Q: The target is a DUF3168 domain-containing protein from Xanthomonadaceae. No laboratory measurement stands behind what follows: the structures are modelled, and each edit's effect is judged by how a structure predictor scores the interface.
Target sequence: MIETIIQSLLTAQPALAGGQVYTDVLPDPVQSPYITHRYLGGELGMTFRGPDGSEAGSVQIDCWAESAGEATTLALQVYKRLSEQNTDFAASSIRRLPSAYDLNTKLHRVSWEVAITIAIAIDQEEQS
Starting binder: SEDEVREVIDEDGDLSLILDPKRDEDGNLVYKVDVVEFNGNVSDALRRRIAAELRAYVAENGLTDAEEIAAAFREIARRAR

The two are predicted to dock like this:
């Protein structure tokens, strides 16, 4: 599942944001900086689930911090992991979304929209 | 630090240059460069063309300085419009 792959990627050691990586719902209270990610949907048809078992979908990843600079630094760490991880998934498109400032929490947000494809290595179990 | 990923936003605020520092076999600093669209005002085709042109320019000229790469990015992005 794409959400589980993203969670594992971002919490792999050294964990980003000190391991404060959440899905749609935040703990109360939550400490900054933190990352949230949300599945935006995908096209799950026969062409995307061919014989190799691949799936495709999109995720929004939001990096929250007390300054724009800190949020950007965290977002760039996320970008690096997305762009370097190729064994379990492919990030075919990474788009920067408009930055934001949340007046209620006084946190800055820097965000990516990421198109993810998951591939399954079928031959590993038959080869030693 | 010089090992951290950096972002340079173009003058129009439509594109970001991502500079990912790497080390070659001799330990010299080189950059992997990517261009991402920012704010949705740039077509994906234009973004890909700017990224490809920048990568070719960096490779052909052996650019290893982040500020030189940023300057090339700004010029290529400006020219492509």
The first round is D20F, in the binder's second strand. How does it fare?

A: D20F scores far below the starting design, which stays the running best. D20 forms a salt bridge with the target's K80, with the target's E84 also close by. The model can't place F20 with confidence, so its new contacts are unknown. A likely reason for the drop is that phenylalanine has no charge to offer K80.

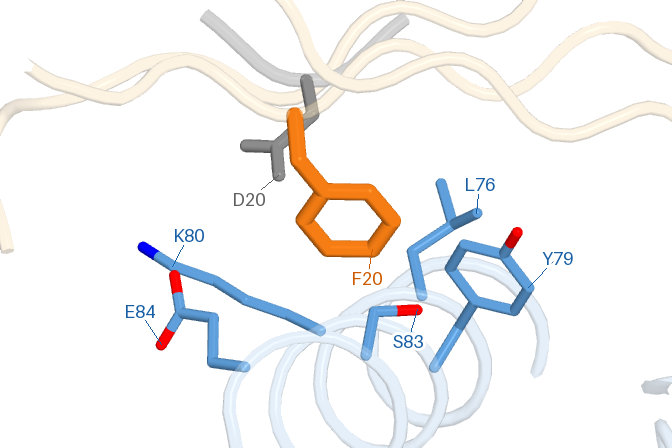
Close-up of D20F, with the old side chain in gray, the new one in orange and the target's L76, Y79, K80, S83 and E84 in blue. Each close-up shows one of several predicted models, with close polar atoms joined by dashes; the description keeps to bonds found in a majority of the models.

Q: Next is V5P, in a loop near the binder's start. What happens there?

A: V5P is favored by the calculation and becomes the running best. V5 rests on the target's L76 and K80; P5 keeps L76 and gives up K80. Elsewhere, the binder's F38 now also reaches the target's L97. Proline is still nonpolar, which suits L76, but these contacts don't fully explain the gain.

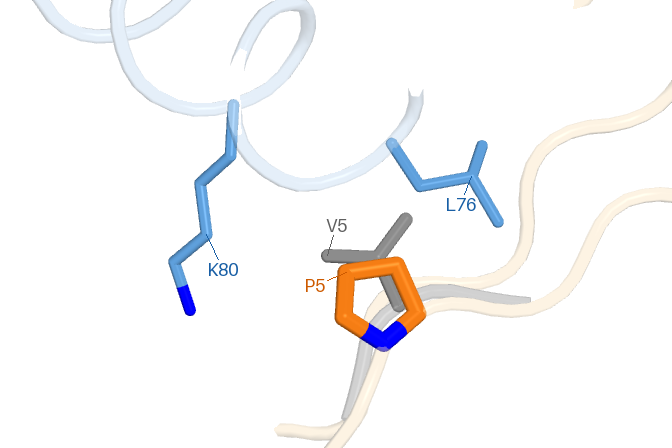
Close-up of V5P beside the target's L76 and K80.

Q: With P5 in place, the next round is E4Y/E37K, one edit in the first loop and one in the third strand. What is the effect?

A: E4Y/E37K is predicted to impair binding severely, so neither edit is kept. E4 only grazes the target's T73. E37 lies against the target's R95, and its backbone hydrogen-bonds with R96. The variant gets no reliable pose. K37 would bring a positive charge toward two arginines, which may be part of the trouble, but the round can't divide the blame.

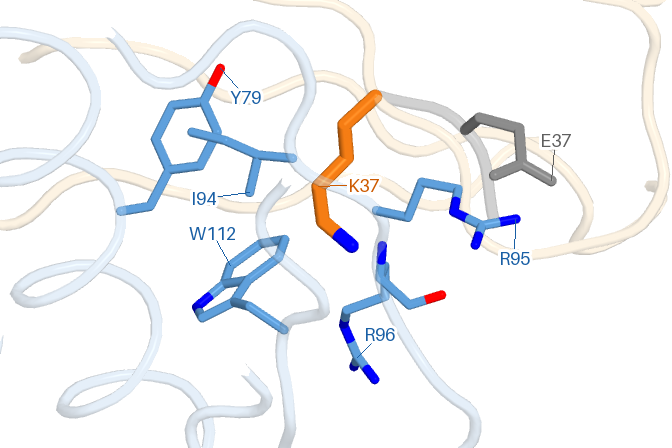
Close-up of E37K, laid onto the earlier design's pose, with the target's Y79, I94, R95, R96 and W112.

Q: Then P5V/K32Q, which puts the original valine back and also changes a third-strand lysine. Where does it land?

A: P5V/K32Q scores far below the running best, so P5 and K32 both stay. P5 sits on the target's L76, while K32 has only a slight touch on S83. The pair has no trustworthy pose, so the contacts don't explain the size of the fall. Losing P5 may contribute, but K32Q could matter too.

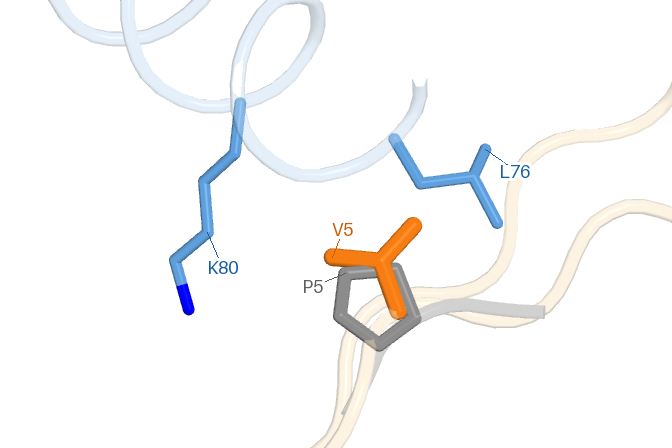
Close-up of P5V, laid onto the earlier design's pose, with the target's L76 and K80.

Q: Now a single edit in the second strand, I18V. Does so small a change register?

A: It does: I18V is strongly disfavored by the calculation, and I18 stays. Both side chains touch the target's L76 and Y79, so the list of contacts looks unchanged. Valine is smaller, and the likeliest inference is that it fills the space there less well, though that hardly accounts for so large a drop.

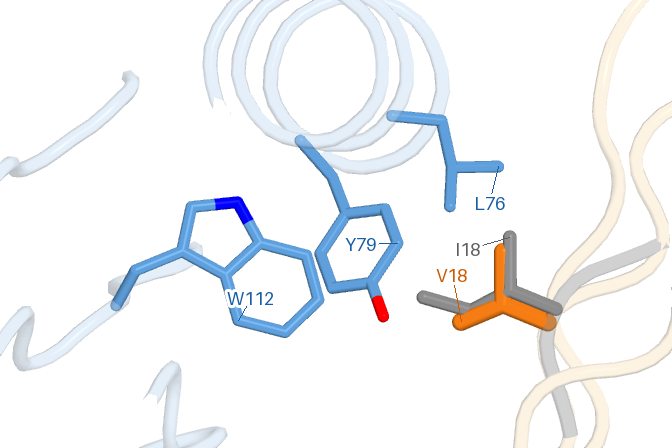
Close-up of I18V with the target's L76, Y79 and W112.

Q: The next round is F38Y/N39L, two neighbors in a loop. How do they do together?

A: F38Y/N39L scores far below the running best and is dropped. F38 covers the target's R96, L97 and P98, and N39 hydrogen-bonds to R96 through its backbone. The model has no confident placement for the double variant. Tyrosine's added hydroxyl may suit the nonpolar L97 and P98 less well, but N39L is an equally possible cause.

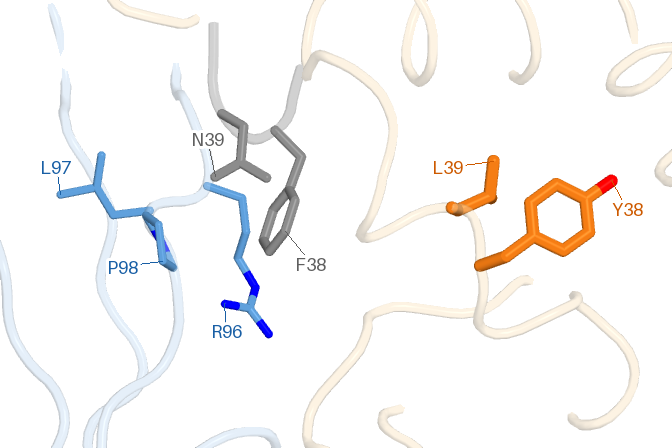
Close-up of N39L and F38Y, laid onto the earlier design's pose, with the target's R96, L97 and P98.

Q: F38Y returns, this time with P5N. What does that pairing give?

A: P5N/F38Y is predicted to impair binding, plainly though less drastically, and the running best stands. N5 still touches the target's L76. Y38 keeps R96 but loses L97 and P98, and the binder's D20 no longer packs against K80. The lost nonpolar contacts fit the lower score, although asparagine's polarity at position 5 may also count.

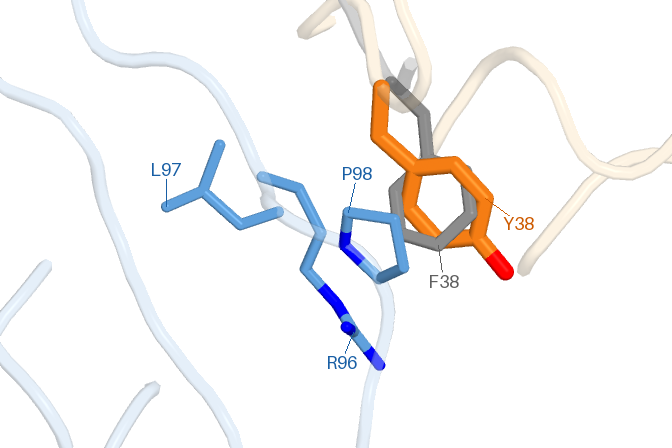
Close-up of F38Y with the target's R96, L97 and P98.

Q: Next, E4Q/N39P, with both edits in loops. What is the result?

A: E4Q/N39P scores above the running best and replaces it, so Q4 and P39 are carried forward. Position 4 stays marginal, its faint touch moving from the target's T73 to Q77. N39 gives up its backbone hydrogen bond with R96, while P39 packs against R95 and L97. Nonpolar proline plausibly suits L97, but the two edits aren't separated.

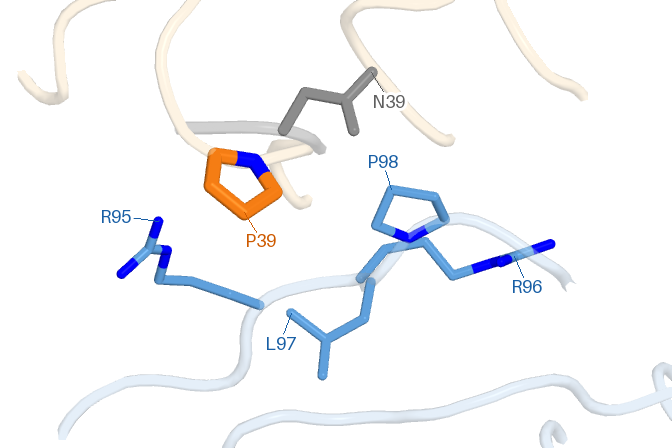
Close-up of N39P with the target's R95, R96, L97 and P98.

Q: The following round is E7R/D20L, in the first and second strands. What becomes of it?

A: E7R/D20L is disfavored by a wide margin, and both acids stay. E7 packs on the target's L76 and pairs with R96; D20 pairs with K80. No dependable pose emerges for the variant. The probable reason is charge: R7 would face an arginine with a like charge, and L20 has none for K80.

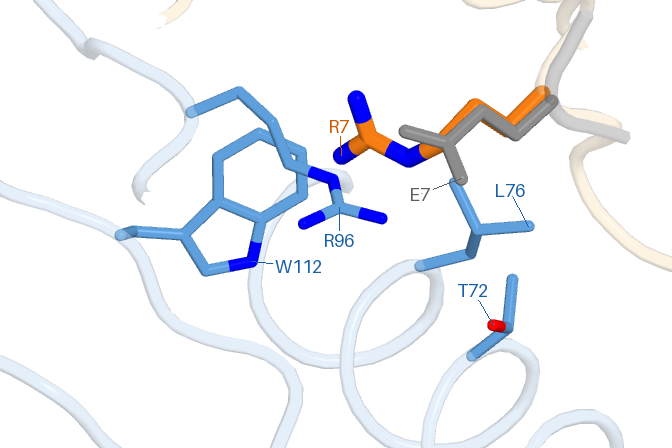
Close-up of E7R, laid onto the earlier design's pose, with the target's T72, L76, R96 and W112.

Q: Then V8F/V36I, in the first and third strands. Up or down?

A: Neither: V8F/V36I scores level with the running best, so it isn't adopted. Position 8 has no steady contact with the target before or after. V36 touches the target's Y79, and the larger I36 also reaches R95 and R96. Those added contacts bring no predicted gain, and the contacts don't say why.

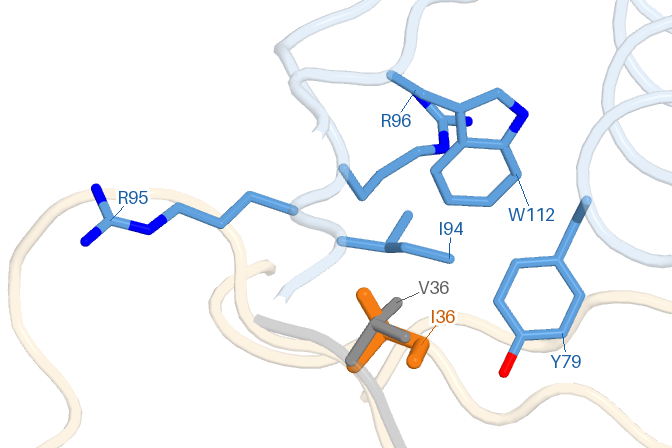
Close-up of V36I with the target's Y79, I94, R95, R96 and W112.

Q: V8F comes back with a new partner, E37P, in the third strand. What now?

A: V8F/E37P is predicted to improve binding, and F8 and P37 join the running best. E37 loses its salt bridge and packing with the target's R95, yet the backbone hydrogen bond with R96 remains. The binder's V36 gains I94, while P39 loses R95. The pairing with R95 thus seems dispensable, but the contacts don't explain the gain or show which edit brings it.

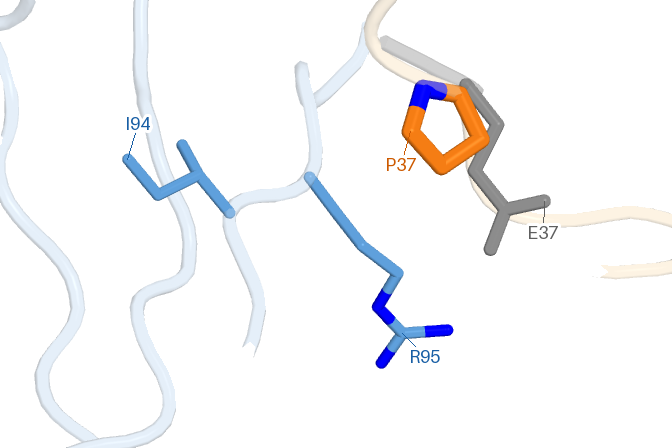
Close-up of E37P with the target's I94 and R95.

Q: Next up is D20K/P39L, in the second strand and the loop after the third. How does it score?

A: D20K/P39L scores far below the running best, so D20 and P39 remain. D20 pairs with the target's K80, and P39 rests on L97. The model can't settle the variant. K20 would set one positive charge near another, a likely problem, though P39L may add to it.

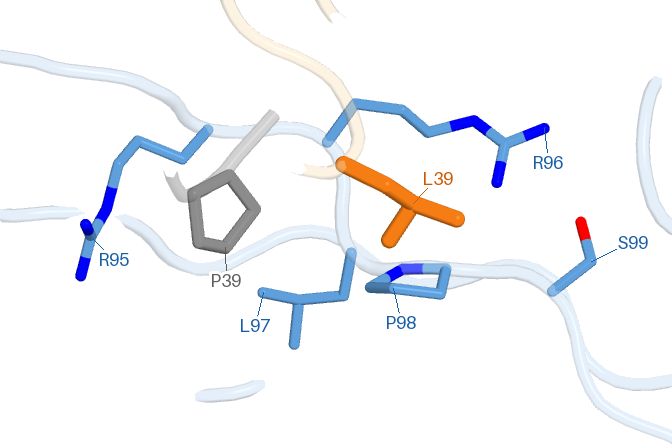
Close-up of P39L, laid onto the earlier design's pose, with the target's R95, R96, L97, P98 and S99.

Q: The next round is E7W/K22E, in the first and second strands. What does the calculation make of it?

A: It strongly disfavors E7W/K22E, which is discarded. E7 packs on the target's T72 and L76 and pairs with R96. K22 pairs with E84 while sitting near the like-charged K80. The new side chains have no confident positions. Both edits remove a charge opposite to its partner's, which may explain the fall, but their shares are unknown.

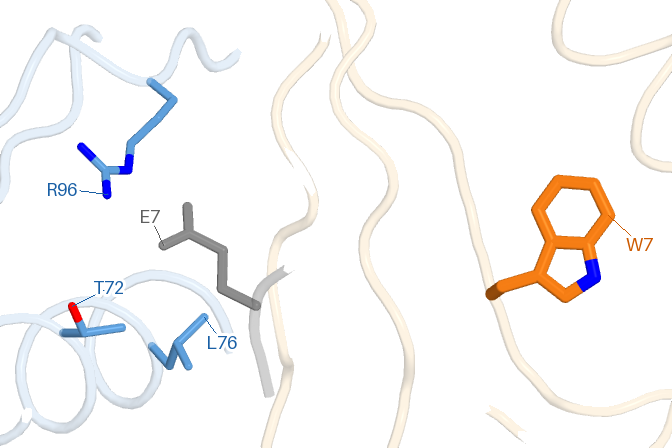
Close-up of E7W, laid onto the earlier design's pose, with the target's T72, L76 and R96.

Q: Now E7S/V36M, in the first and third strands. Does it hold up?

A: No, E7S/V36M is predicted to impair binding severely, and the running best is unchanged. E7 has the contacts just described, and V36 touches the target's Y79, I94 and R95. The variant's pose is too uncertain to read. Serine is uncharged and can't replace E7's salt bridge with R96, a plausible cause, but V36M isn't tested alone.

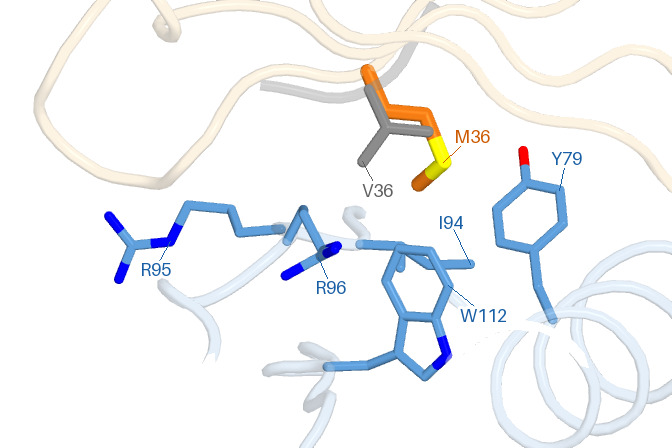
Close-up of V36M, laid onto the earlier design's pose, with the target's Y79, I94, R95, R96 and W112.

Q: Then D34W/F38Y, in the third strand and the loop after it. What follows?

A: D34W/F38Y scores far below the running best and goes no further. D34 hydrogen-bonds with the target's Y79; W34 instead packs on L76, Y79 and K80. Y38 keeps only R96. The whole binder shifts: P5 gains T72 and T73 and D20 gains L76, but E7 loses L76, S16 loses R96 and I18 loses Y79. Tryptophan's bulk may force the shift, though F38Y is there too.

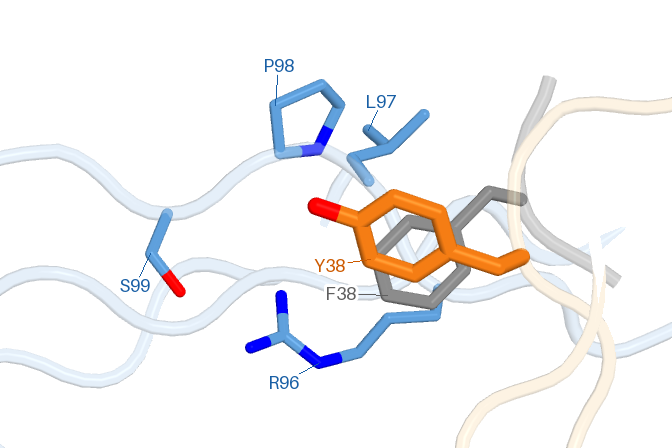
Close-up of F38Y with the target's R96, L97, P98 and S99.

Q: The next round is R6V/K22H, in the first and second strands. Which way does it go?

A: R6V/K22H makes no real difference to the score, so the running best keeps R6 and K22. Position 6 only brushes the target's L76 either way. K22 trades its salt bridge with E84 for H22's light touches on K80 and E84. Perhaps easing the like-charge closeness to K80 offsets the lost pairing.

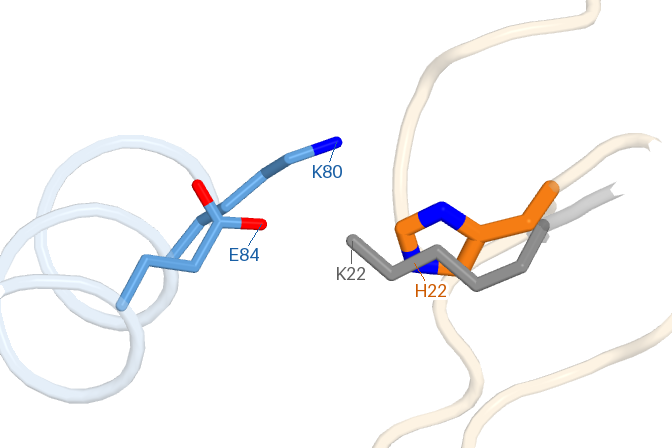
Close-up of K22H with the target's K80 and E84.

Q: F38Q is tried alone, in the loop after the third strand. What is its effect?

A: F38Q is disfavored by a large margin, and F38 stays. Q38 keeps the target's R96 but loses L97 and P98. Nearby, P39 swaps L97 for P98, S16 loses R96 and V36 loses I94. Glutamine is polar and not aromatic, so it probably makes a poor cover for this patch. Here the drop belongs to one edit.

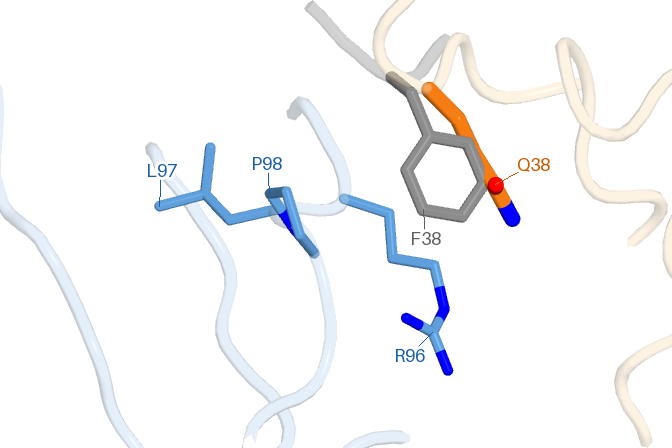
Close-up of F38Q with the target's R96, L97 and P98.

Q: And Q4A/D20E, in the first loop and the second strand?

A: Q4A/D20E scores far below the running best and is rejected. Q4 barely meets the target's T73 and Q77, while D20 pairs with K80. The model finds no firm pose. Glutamate keeps the negative charge but is longer, so size may matter at position 20, unless Q4A is to blame.

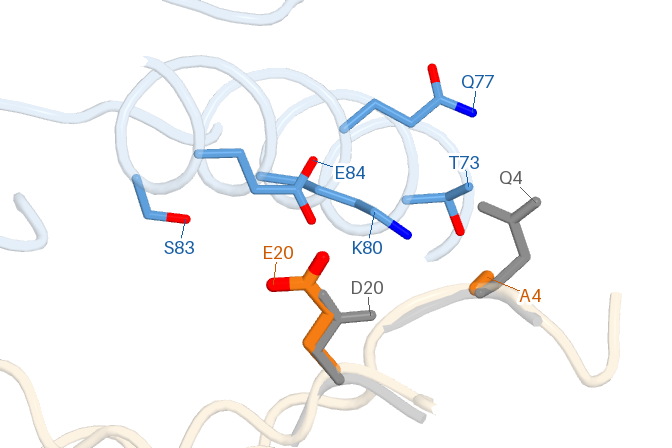
Close-up of D20E and Q4A, laid onto the earlier design's pose, with the target's T73, Q77, K80, S83 and E84.

Q: Which design stands as the overall best?

A: The one reached with V8F/E37P. It carries E4Q, V5P, V8F, E37P and N39P, and it scores far above the start, with a confidently modelled interface.
Best design: SEDQPREFIDEDGDLSLILDPKRDEDGNLVYKVDVVPFPGNVSDALRRRIAAELRAYVAENGLTDAEEIAAAFREIARRAR

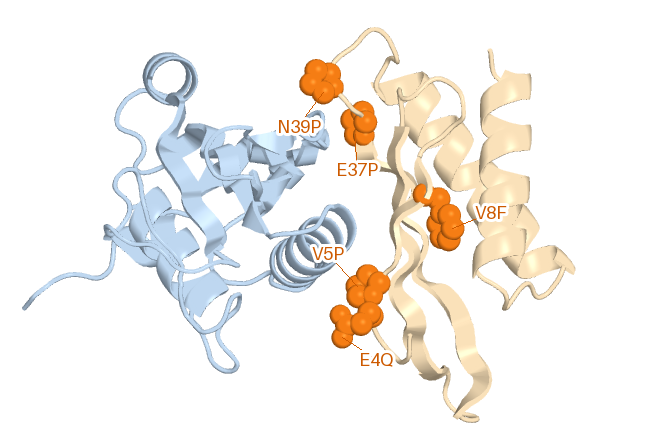
The whole final complex, target in pale blue and binder in pale orange, with the side chains that differ from the start as orange spheres.

Q: So what does this target want from a binder?

A: The predictions favor nonpolar side chains that fit closely, with acids placed to meet the target's basic residues. F38 covers R96, L97 and P98. Glutamine alone fares far worse there, and tyrosine does poorly in every pairing tried. I18 fits against L76, Y79 and W112, where even valine costs a lot.

At position 20, aspartate facing K80 is favored: phenylalanine alone fails badly, and leucine, lysine and glutamate all fall in paired edits. E7, facing R96, looks similar, but its replacements were only tried alongside other edits.

Proline is favored at position 5, against L76. P37 and P39 arrive in favored pairs, so their own shares are uncertain. V36 suits its nonpolar spot, and isoleucine there changes nothing overall. D34's hydrogen bond with Y79 seems worth keeping, though its only replacement came with F38Y.

Not every salt bridge appears essential: those of E37 with R95 and K22 with E84 are lost in rounds that don't lower the score. What the predictions advise against is polarity in place of F38, trimming I18, and, more tentatively, positive charge facing K80, R95 or R96.